The target is NADPH-dependent 7-cyano-7-deazaguanine reductase from Pseudomonadota, an enzyme of queuosine biosynthesis. The site combines an exposed strand with neighboring loops and the end of a helix.

Target sequence: MAKTAKKSSPRTPPRQRPMPPNPPTAPSKELHVFPNPAPERDYVIQFQIPEFTCLCPLTGQPDFAHFTIDMIADGLCVELKSLKMYMWSFRDEGAFHEKVTNDILGKIVETTAPRFARITARWYVRGGIYTNVVAEHRKKGWKPEPLVVLPQHATERGLPT

Starting minibinder, 82 residues: GEEVELFVRIRKEGDIFKAYAYYRDEDGNIYLLNKFNFIAKYFKDKPYTVYKLAKKLLRDYAEIDDISNYKIDDRFEYEEVN

This is the structural model for those sequences.
Amino acid sequence: MAKTAKKSSPRTPPRQRPMPPNPPTAPSKELHVFPNPAPERDYVIQFQIPEFTCLCPLTGQPDFAHFTIDMIADGLCVELKSLKMYMWSFRDEGAFHEKVTNDILGKIVETTAPRFARITARWYVRGGIYTNVVAEHRKKGWKPEPLVVLPQHATERGLPT
Amino acid sequence: GEEVELFVRIRKEGDIFKAYAYYRDEDGNIYLLNKFNFIAKYFKDKPYTVYKLAKKLLRDYAEIDDISNYKIDDRFEYEEVN
Repeated sequence: MAKTAKKSSPRTPPRQRPMPPNPPTAPSKELHVFPNPAPERDYVIQFQIPEFTCLCPLTGQPDFAHFTIDMIADGLCVELKSLKMYMWSFRDEGAFHEKVTNDILGKIVETTAPRFARITARWYVRGGIYTNVVAEHRKKGWKPEPLVVLPQHATERGLPT
Repeated sequence: GEEVELFVRIRKEGDIFKAYAYYRDEDGNIYLLNKFNFIAKYFKDKPYTVYKLAKKLLRDYAEIDDISNYKIDDRFEYEEVN
């Protein structure tokens, strides 16, 4: 009685050989990883990307956002240069705010399998509306320690230009 | 019949171990599921360490994509590209 769905559809037809690398000067969708140096504790890595740019899928005009990514690594951390090139790769792509925000979170999750990740996209005004998109991932079975709340200036001020 | 086969191949390209994660369907067609890029020196230039990690990531990926009937081929395949 194998009449039902065997599996979800394949992602893409495969190549029989590894795909060629992207040109070295182009933005890249590849994130690179290295081992978490302190896996024994839940510490937060915060990336701020203040000048994220993509295109409005309806008009083709630039959209701008400040992205914040908060991450508690399990075994793997994201290498910063690859993250920079990854975020830059959206510059010429049309994308809805909700989609690109969730796609970026999904990429981080599938690449590093973090204990926790949160993405916050603060989109500049469009059509008289400011849009903030927040999404989270928690690894199943992760039991976080209670949060210690620090003074605001201690948690925000670490970000010089 | 309904079981798909997942497997990983490791290729060192420059300073990166690239782990290519594939699945093979019932008809023998091979699909690339994902590619993981490990900075080799931070894994002590040991490709088997990266292979074990890539298999773990692949199991996590299958769970996220709700692939319920699979097996992982444990054959370790590694090559270097200059």

The binder's third strand pairs with the target through backbone hydrogen bonds from Asn37 and Ile39 to target Val33. Binder Phe38, Tyr42, Phe43 and Leu57 cover a nonpolar patch formed by target Val33, Phe34, Pro35 and Leu76, and salt bridges reach target Glu30 and Lys140. All structures and binding effects here are predictions, and experiments might show something different.

## Mutant 1: L32T and F43Y

L32T with F43Y is disfavored by the calculation relative to the starting design. Binder Leu32, on strand 3, has no stable target contact, while Phe43, in a loop, rests against target Phe34, Pro35 and Leu76. The mutant cannot be placed reliably. A hydroxyl may suit that nonpolar patch poorly, but either mutation could be responsible.

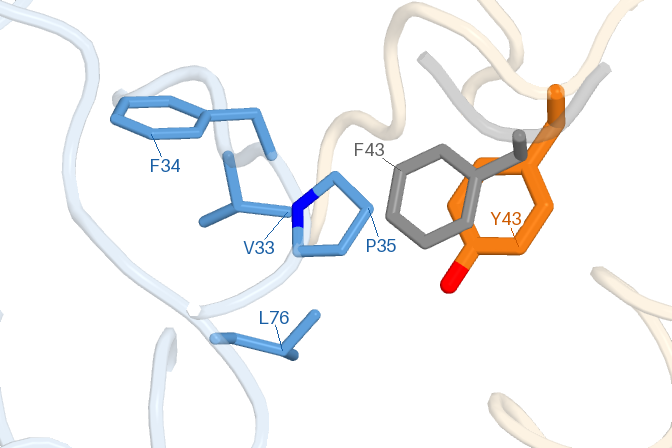
F43Y on the earlier pose, with the old side chain gray, the new one orange, and target Val33, Phe34, Pro35 and Leu76 blue. Dashes in these pictures mark polar contacts in a single prediction; the description keeps to bonds found in a majority of the models.

## Mutant 2: I30Y and N37I

Together, I30Y and N37I on strand 3 are computed to be unfavorable. Binder Ile30 only grazes target Pro13 and Gln16, whereas Asn37 lies against target Glu30 and His32 and hydrogen-bonds to the backbone of Leu31. An isoleucine side chain cannot hydrogen-bond, a plausible cost, though the mutant's pose is uncertain and the two effects are not separated.

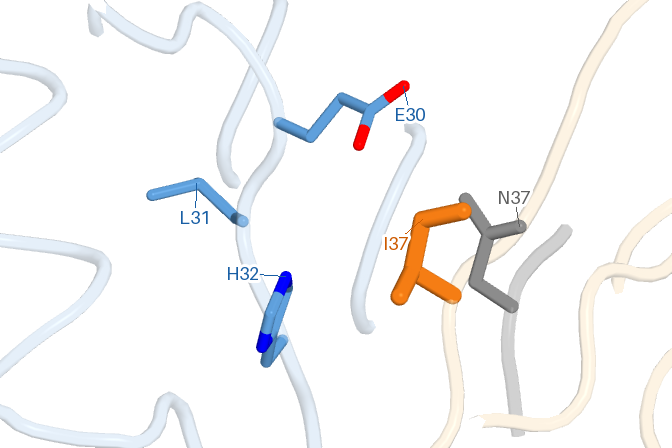
N37I beside target Glu30, Leu31 and His32.

## Mutant 3: V4I

V4I is computed to be about neutral and is not kept. Neither side chain at this strand 1 position makes a lasting target contact. The binder shifts, gaining a hydrogen bond from Asn34 to the backbone of target Glu110 while losing the packing of Asn37 against target Glu30 and of Tyr42 against target Pro35. These changes may offset one another.

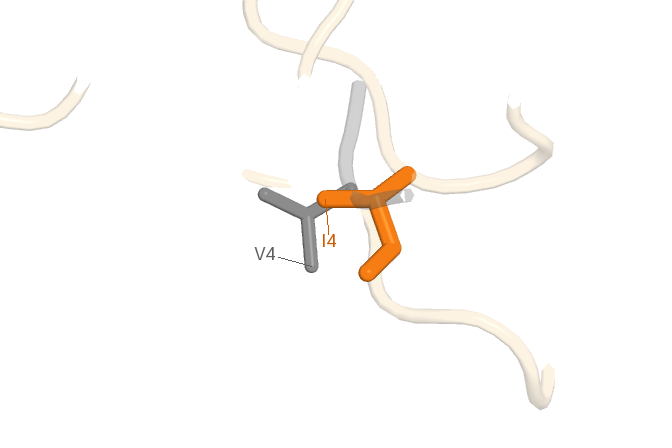
V4I with the old binder laid onto the new pose and no target residue near enough to draw.

## Mutant 4: Y20R and L32Y

The calculation disfavors Y20R combined with L32Y. Neither binder Tyr20, on strand 2, nor Leu32 touches the target consistently, and the mutant has no dependable pose, so contacts do not explain the result. The binder's own sheet may be disturbed.

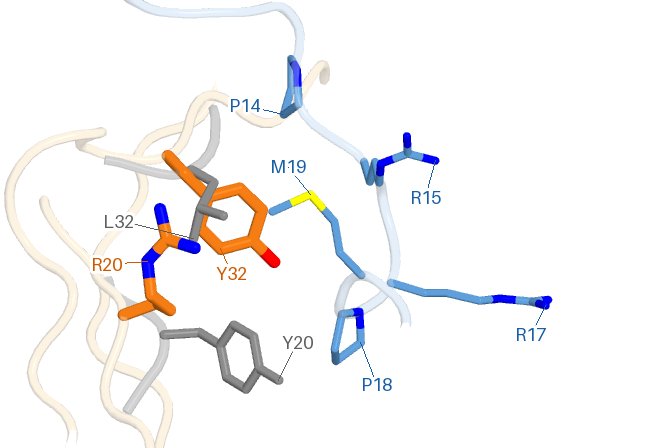
Y20R and L32Y on the earlier pose, with target Pro14, Arg15, Arg17, Pro18 and Met19.

## Mutant 5: I39L

I39L is computed to be unfavorable. Binder Ile39 sits against target His32 and Glu79 and pairs its backbone with target Val33; with leucine, no convincing pose emerges. The two side chains are the same size, which points to shape: isoleucine's beta branch probably supports the extended backbone needed for strand pairing.

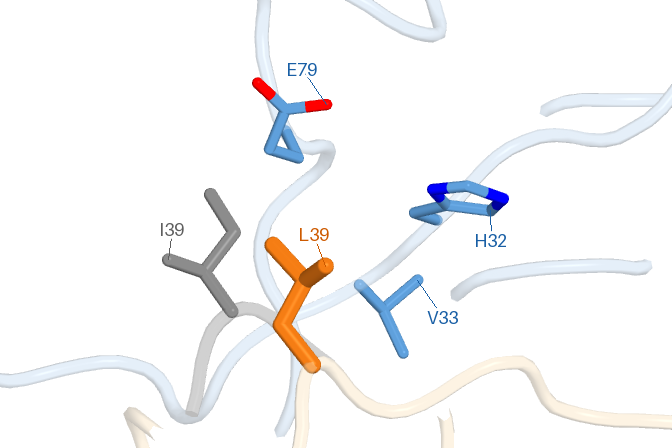
I39L with target His32, Val33 and Glu79.

## Mutant 6: L32S and D60G

L32S plus D60G is disfavored by the calculation. Binder Leu32 has no regular target partner, and Asp60, on helix 1, just brushes target Ala113. The mutant's placement is unclear, and these sparse contacts explain little. Glycine could loosen the helix, or serine could weaken the strand.

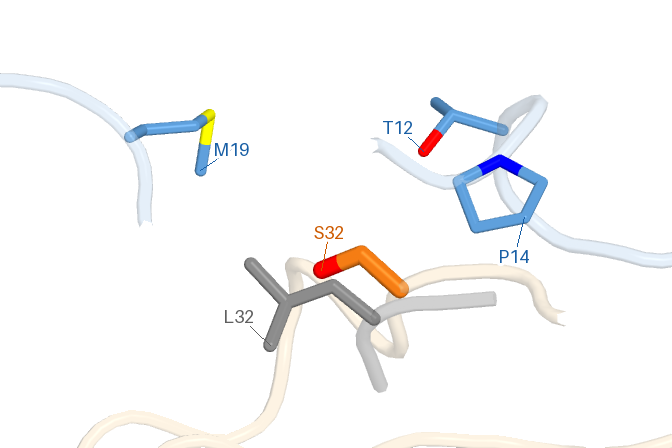
L32S on the earlier pose, near target Thr12, Pro14 and Met19.

## Mutant 7: L33D and N37K

The pair L33D and N37K is computed to be unfavorable. Binder Leu33, on strand 3, makes no persistent target contact, while Asn37 bonds to the backbone of target Leu31 and Val33. Although lysine could in principle pair with target Glu30, no reliable pose results. Losing the compact amide or putting aspartate in a strand might each be costly.

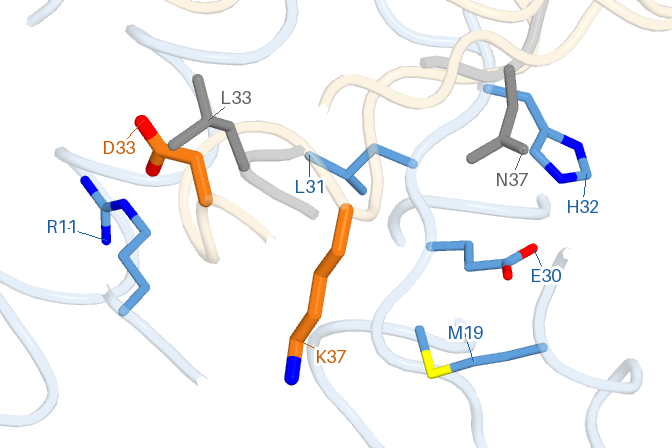
L33D and N37K on the earlier pose, with target Arg11, Met19, Glu30, Leu31 and His32.

## Mutant 8: Y42W

The calculation disfavors Y42W. Binder Tyr42, in the loop after strand 3, leans on target Phe34 and Pro35, and the tryptophan version cannot be positioned with confidence. The larger ring system may not fit where a single ring does.

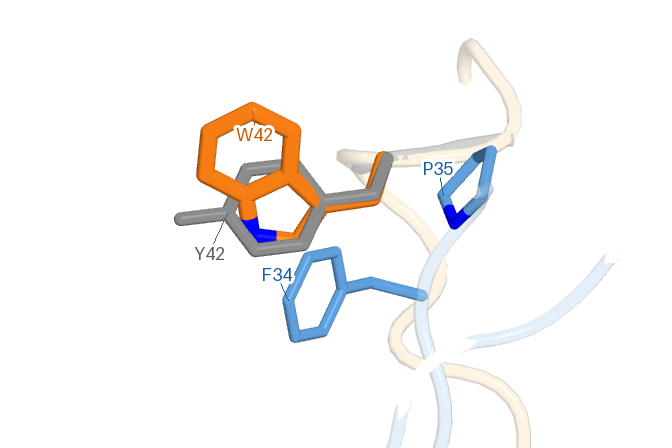
Y42W on the earlier pose, next to target Phe34 and Pro35.

## Mutant 9: F43Q

F43Q is computed to be unfavorable, leaving the starting design as the running best. Binder Phe43 covers target Phe34, Pro35 and Leu76, and with glutamine the pose becomes uncertain. A flexible, polar amide is probably a poor substitute for a flat hydrophobic ring on this surface.

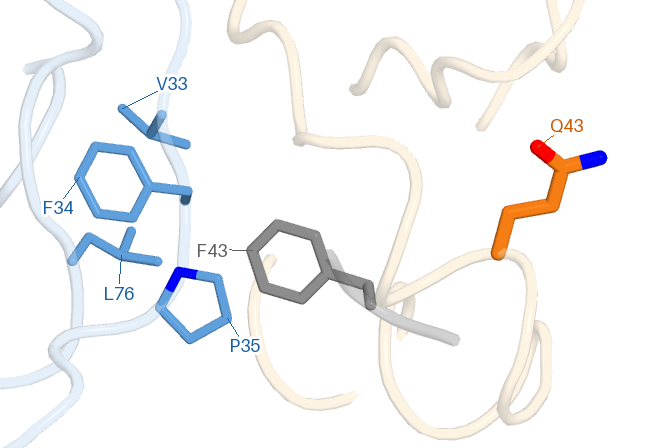
F43Q on the earlier pose, facing target Val33, Phe34, Pro35 and Leu76.

## Mutant 10: F36V

F36V is strongly favored by the calculation and becomes the running best. Binder Phe36, on strand 3, hardly reaches target Glu110, whereas valine nestles against target Val33 and Thr111. The smaller, beta-branched side chain seems to let the binder settle differently.

In the shifted pose, binder Asn34 hydrogen-bonds to the backbone of target Glu110, and binder Lys56 forms a salt bridge with target Asp74. Binder Asn37 gains a hydrogen bond to target Glu30, giving up its packing there and its bond to target Leu31. The benefit may therefore extend well beyond the mutated position.

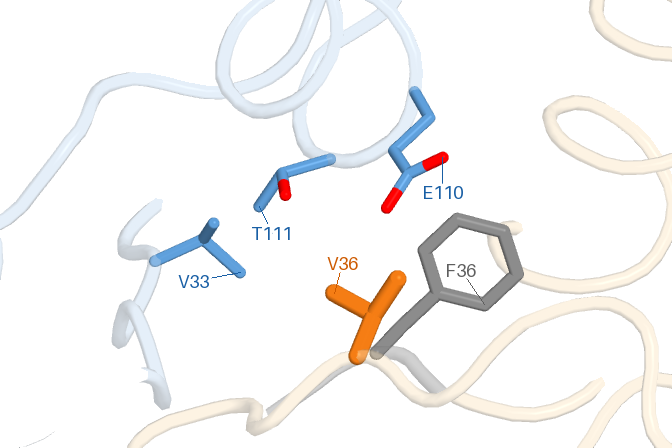
F36V with target Val33, Glu110 and Thr111, the old binder laid onto the new pose.

## Mutant 11: Y31W

Added to the F36V design, Y31W is computed to make little difference and is not retained. Binder Tyr31, on strand 3, touches target Ala5; after a shift in pose, tryptophan meets target Gln16 and Arg17 instead. Trading one contact near the target's N-terminus for others apparently offers little.

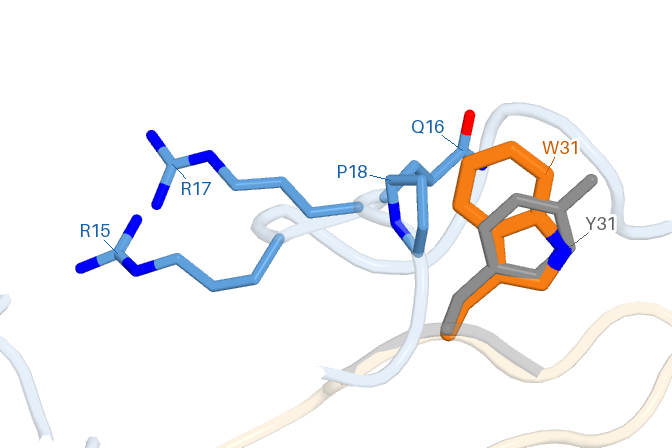
Y31W in the new pose, with target Arg15, Gln16, Arg17 and Pro18.

## Mutant 12: N37T

N37T is disfavored by the calculation. In the running best, binder Asn37 hydrogen-bonds to target Glu30 and His32. Threonine keeps the packing against His32 and the backbone pairing with target Val33, but those other hydrogen bonds disappear as the pose moves. Its hydroxyl likely lacks the amide's reach. A need for that amide would also fit the earlier isoleucine and lysine mutants.

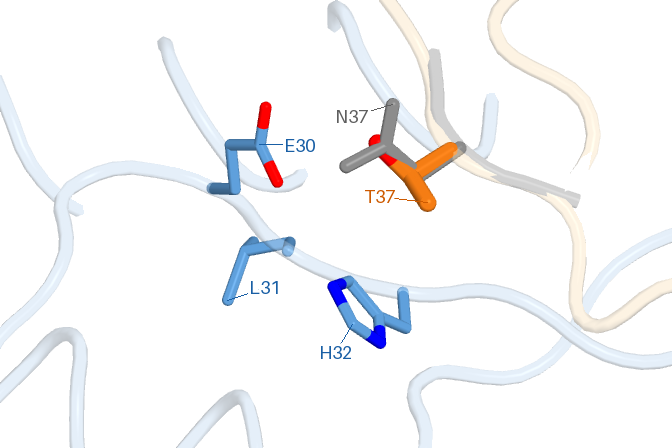
N37T alongside target Glu30, Leu31 and His32.

## Mutant 13: L53Y

L53Y is computed to be favorable and joins F36V in the running best. Binder Leu53, on helix 1, has no consistent target contact, but tyrosine reaches target Pro35, Gly75 and Leu76. The pose adjusts, and binder Leu57 loses its contact with target Leu76. The ring's broader coverage of this nonpolar patch appears to outweigh that loss.

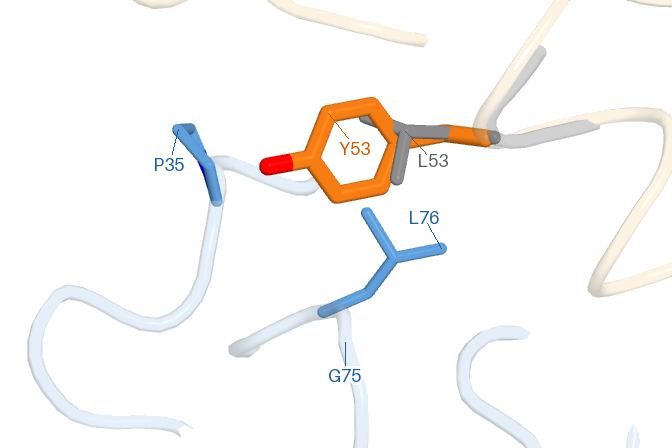
L53Y in the new pose, with target Pro35, Gly75 and Leu76.

## Mutant 14: F38L

The calculation strongly disfavors F38L. Binder Phe38, on strand 3, spans target Val33 and Leu76, while leucine, in a shifted pose, touches only Val33. Hydrophobic character alone seems insufficient here: the side chain probably needs to extend to Leu76 as well.

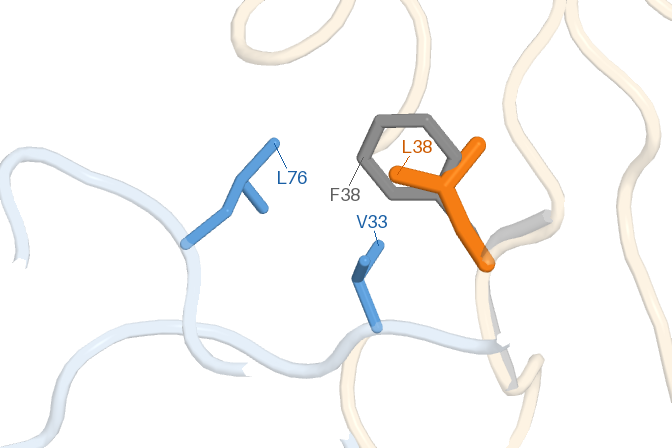
F38L in the new pose, with target Val33 and Leu76.

## Mutant 15: F38M and Y61L

F38M with Y61L is favored by the calculation, and both are carried forward. Binder Met38 keeps the contacts with target Val33 and Leu76, suggesting that a long, flexible chain can supply the reach of a ring. On helix 1, binder Tyr61 lies against target Glu110 and hydrogen-bonds to its backbone; leucine keeps only the packing. The pose shifts, and this comparison cannot assign the gain to either mutation.

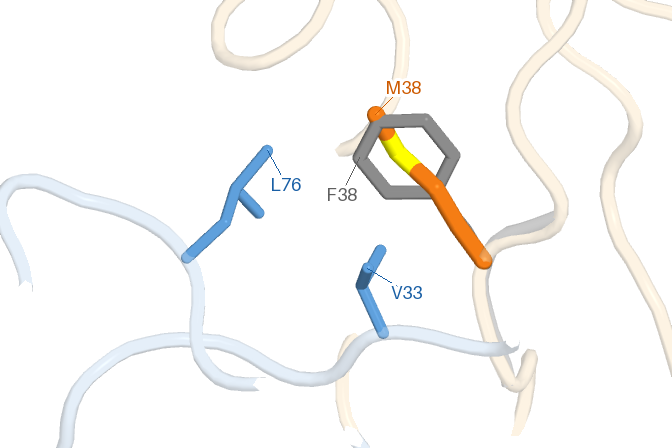
F38M in the new pose, with target Val33 and Leu76.

## Mutant 16: F43Y and L61R

F43Y together with L61R is computed to be highly unfavorable. In the running best, binder Phe43 contacts target Phe34, Pro35 and Leu76, and binder Leu61 contacts target Glu110. The mutant has no trustworthy pose, despite arginine's potential attraction to glutamate. Both mutations add polarity at packing positions, and either may be harmful.

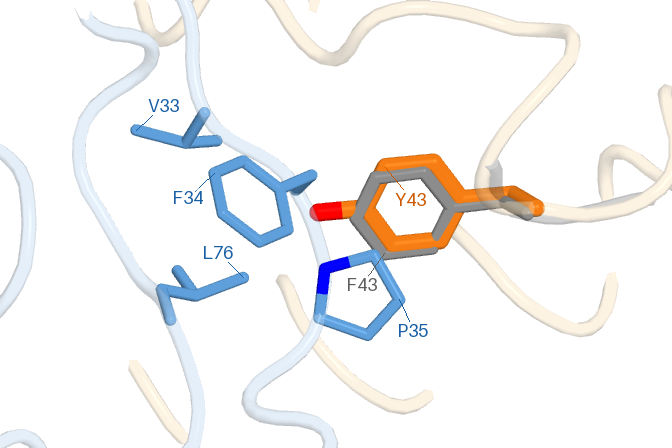
F43Y on the earlier pose, with target Val33, Phe34, Pro35 and Leu76.

## Mutant 17: L61Y

L61Y is strongly disfavored by the calculation. It restores the original tyrosine while keeping binder Met38. Leucine rests on target Glu110, but in the altered pose tyrosine holds no stable target contact and does not recover its former hydrogen bond. Leu61 thus matters when Met38 is present, perhaps because the smaller side chain suits the way this binder sits.

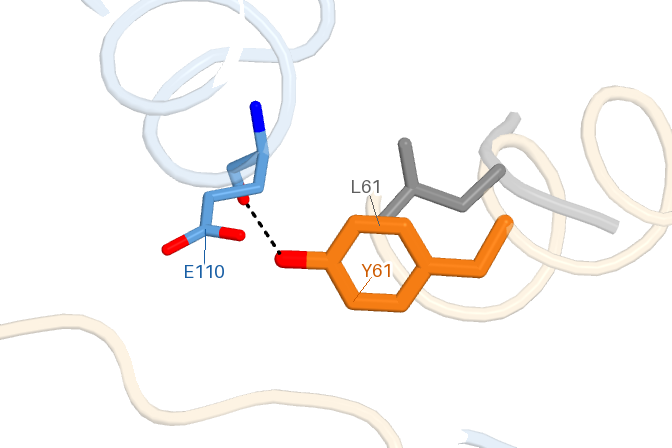
L61Y in the new pose, with target Glu110.

## The resulting design

The best design overall is mutant 15, which carries F36V, F38M, L53Y and Y61L. The calculation strongly favors it over the start, and its interface is predicted with confidence.

Final sequence: GEEVELFVRIRKEGDIFKAYAYYRDEDGNIYLLNKVNMIAKYFKDKPYTVYKYAKKLLRDLAEIDDISNYKIDDRFEYEEVN

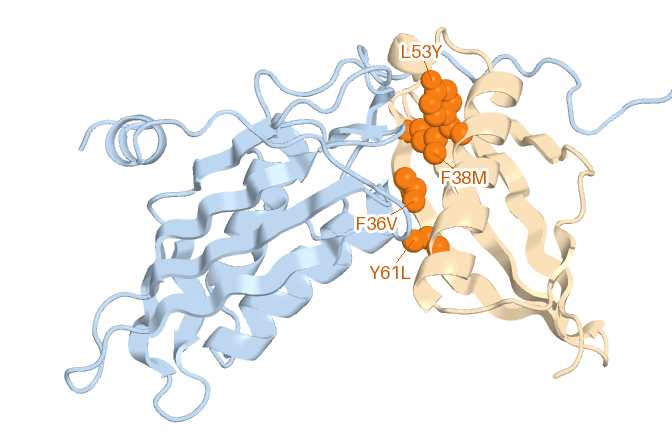
The whole final complex, with the target pale blue, the binder pale orange and side chains that differ from the start as orange spheres.

## What this target wants

The predictions favor a binder strand that pairs with target Val33 through positions 37 and 39. Along it, they prefer a compact valine at 36 against target Val33 and Thr111, asparagine at 37 for hydrogen bonding to target Glu30, and isoleucine at 39. Position 38 does best with a nonpolar side chain long enough to span target Val33 and Leu76, such as methionine or phenylalanine.

Around target Phe34, Pro35 and Leu76, the preferred binder residues are aromatic: Tyr42, Phe43 and Tyr53. Binder Leu61 is favored against target Glu110, at least alongside Met38. In the final model, binder Lys35, Lys56, Asp60 and Asp66 form salt bridges with target Glu30, Asp74, Lys139 and Lys140, respectively, though none is tested in isolation.

The predictions argue against a bulky ring at binder position 36, threonine at 37, leucine at 38 or 39, tryptophan at 42, added polarity at 43, and tyrosine at 61 combined with Met38. Even conservative substitutions can be disfavored here, so side-chain length and branching deserve as much attention as hydrophobicity.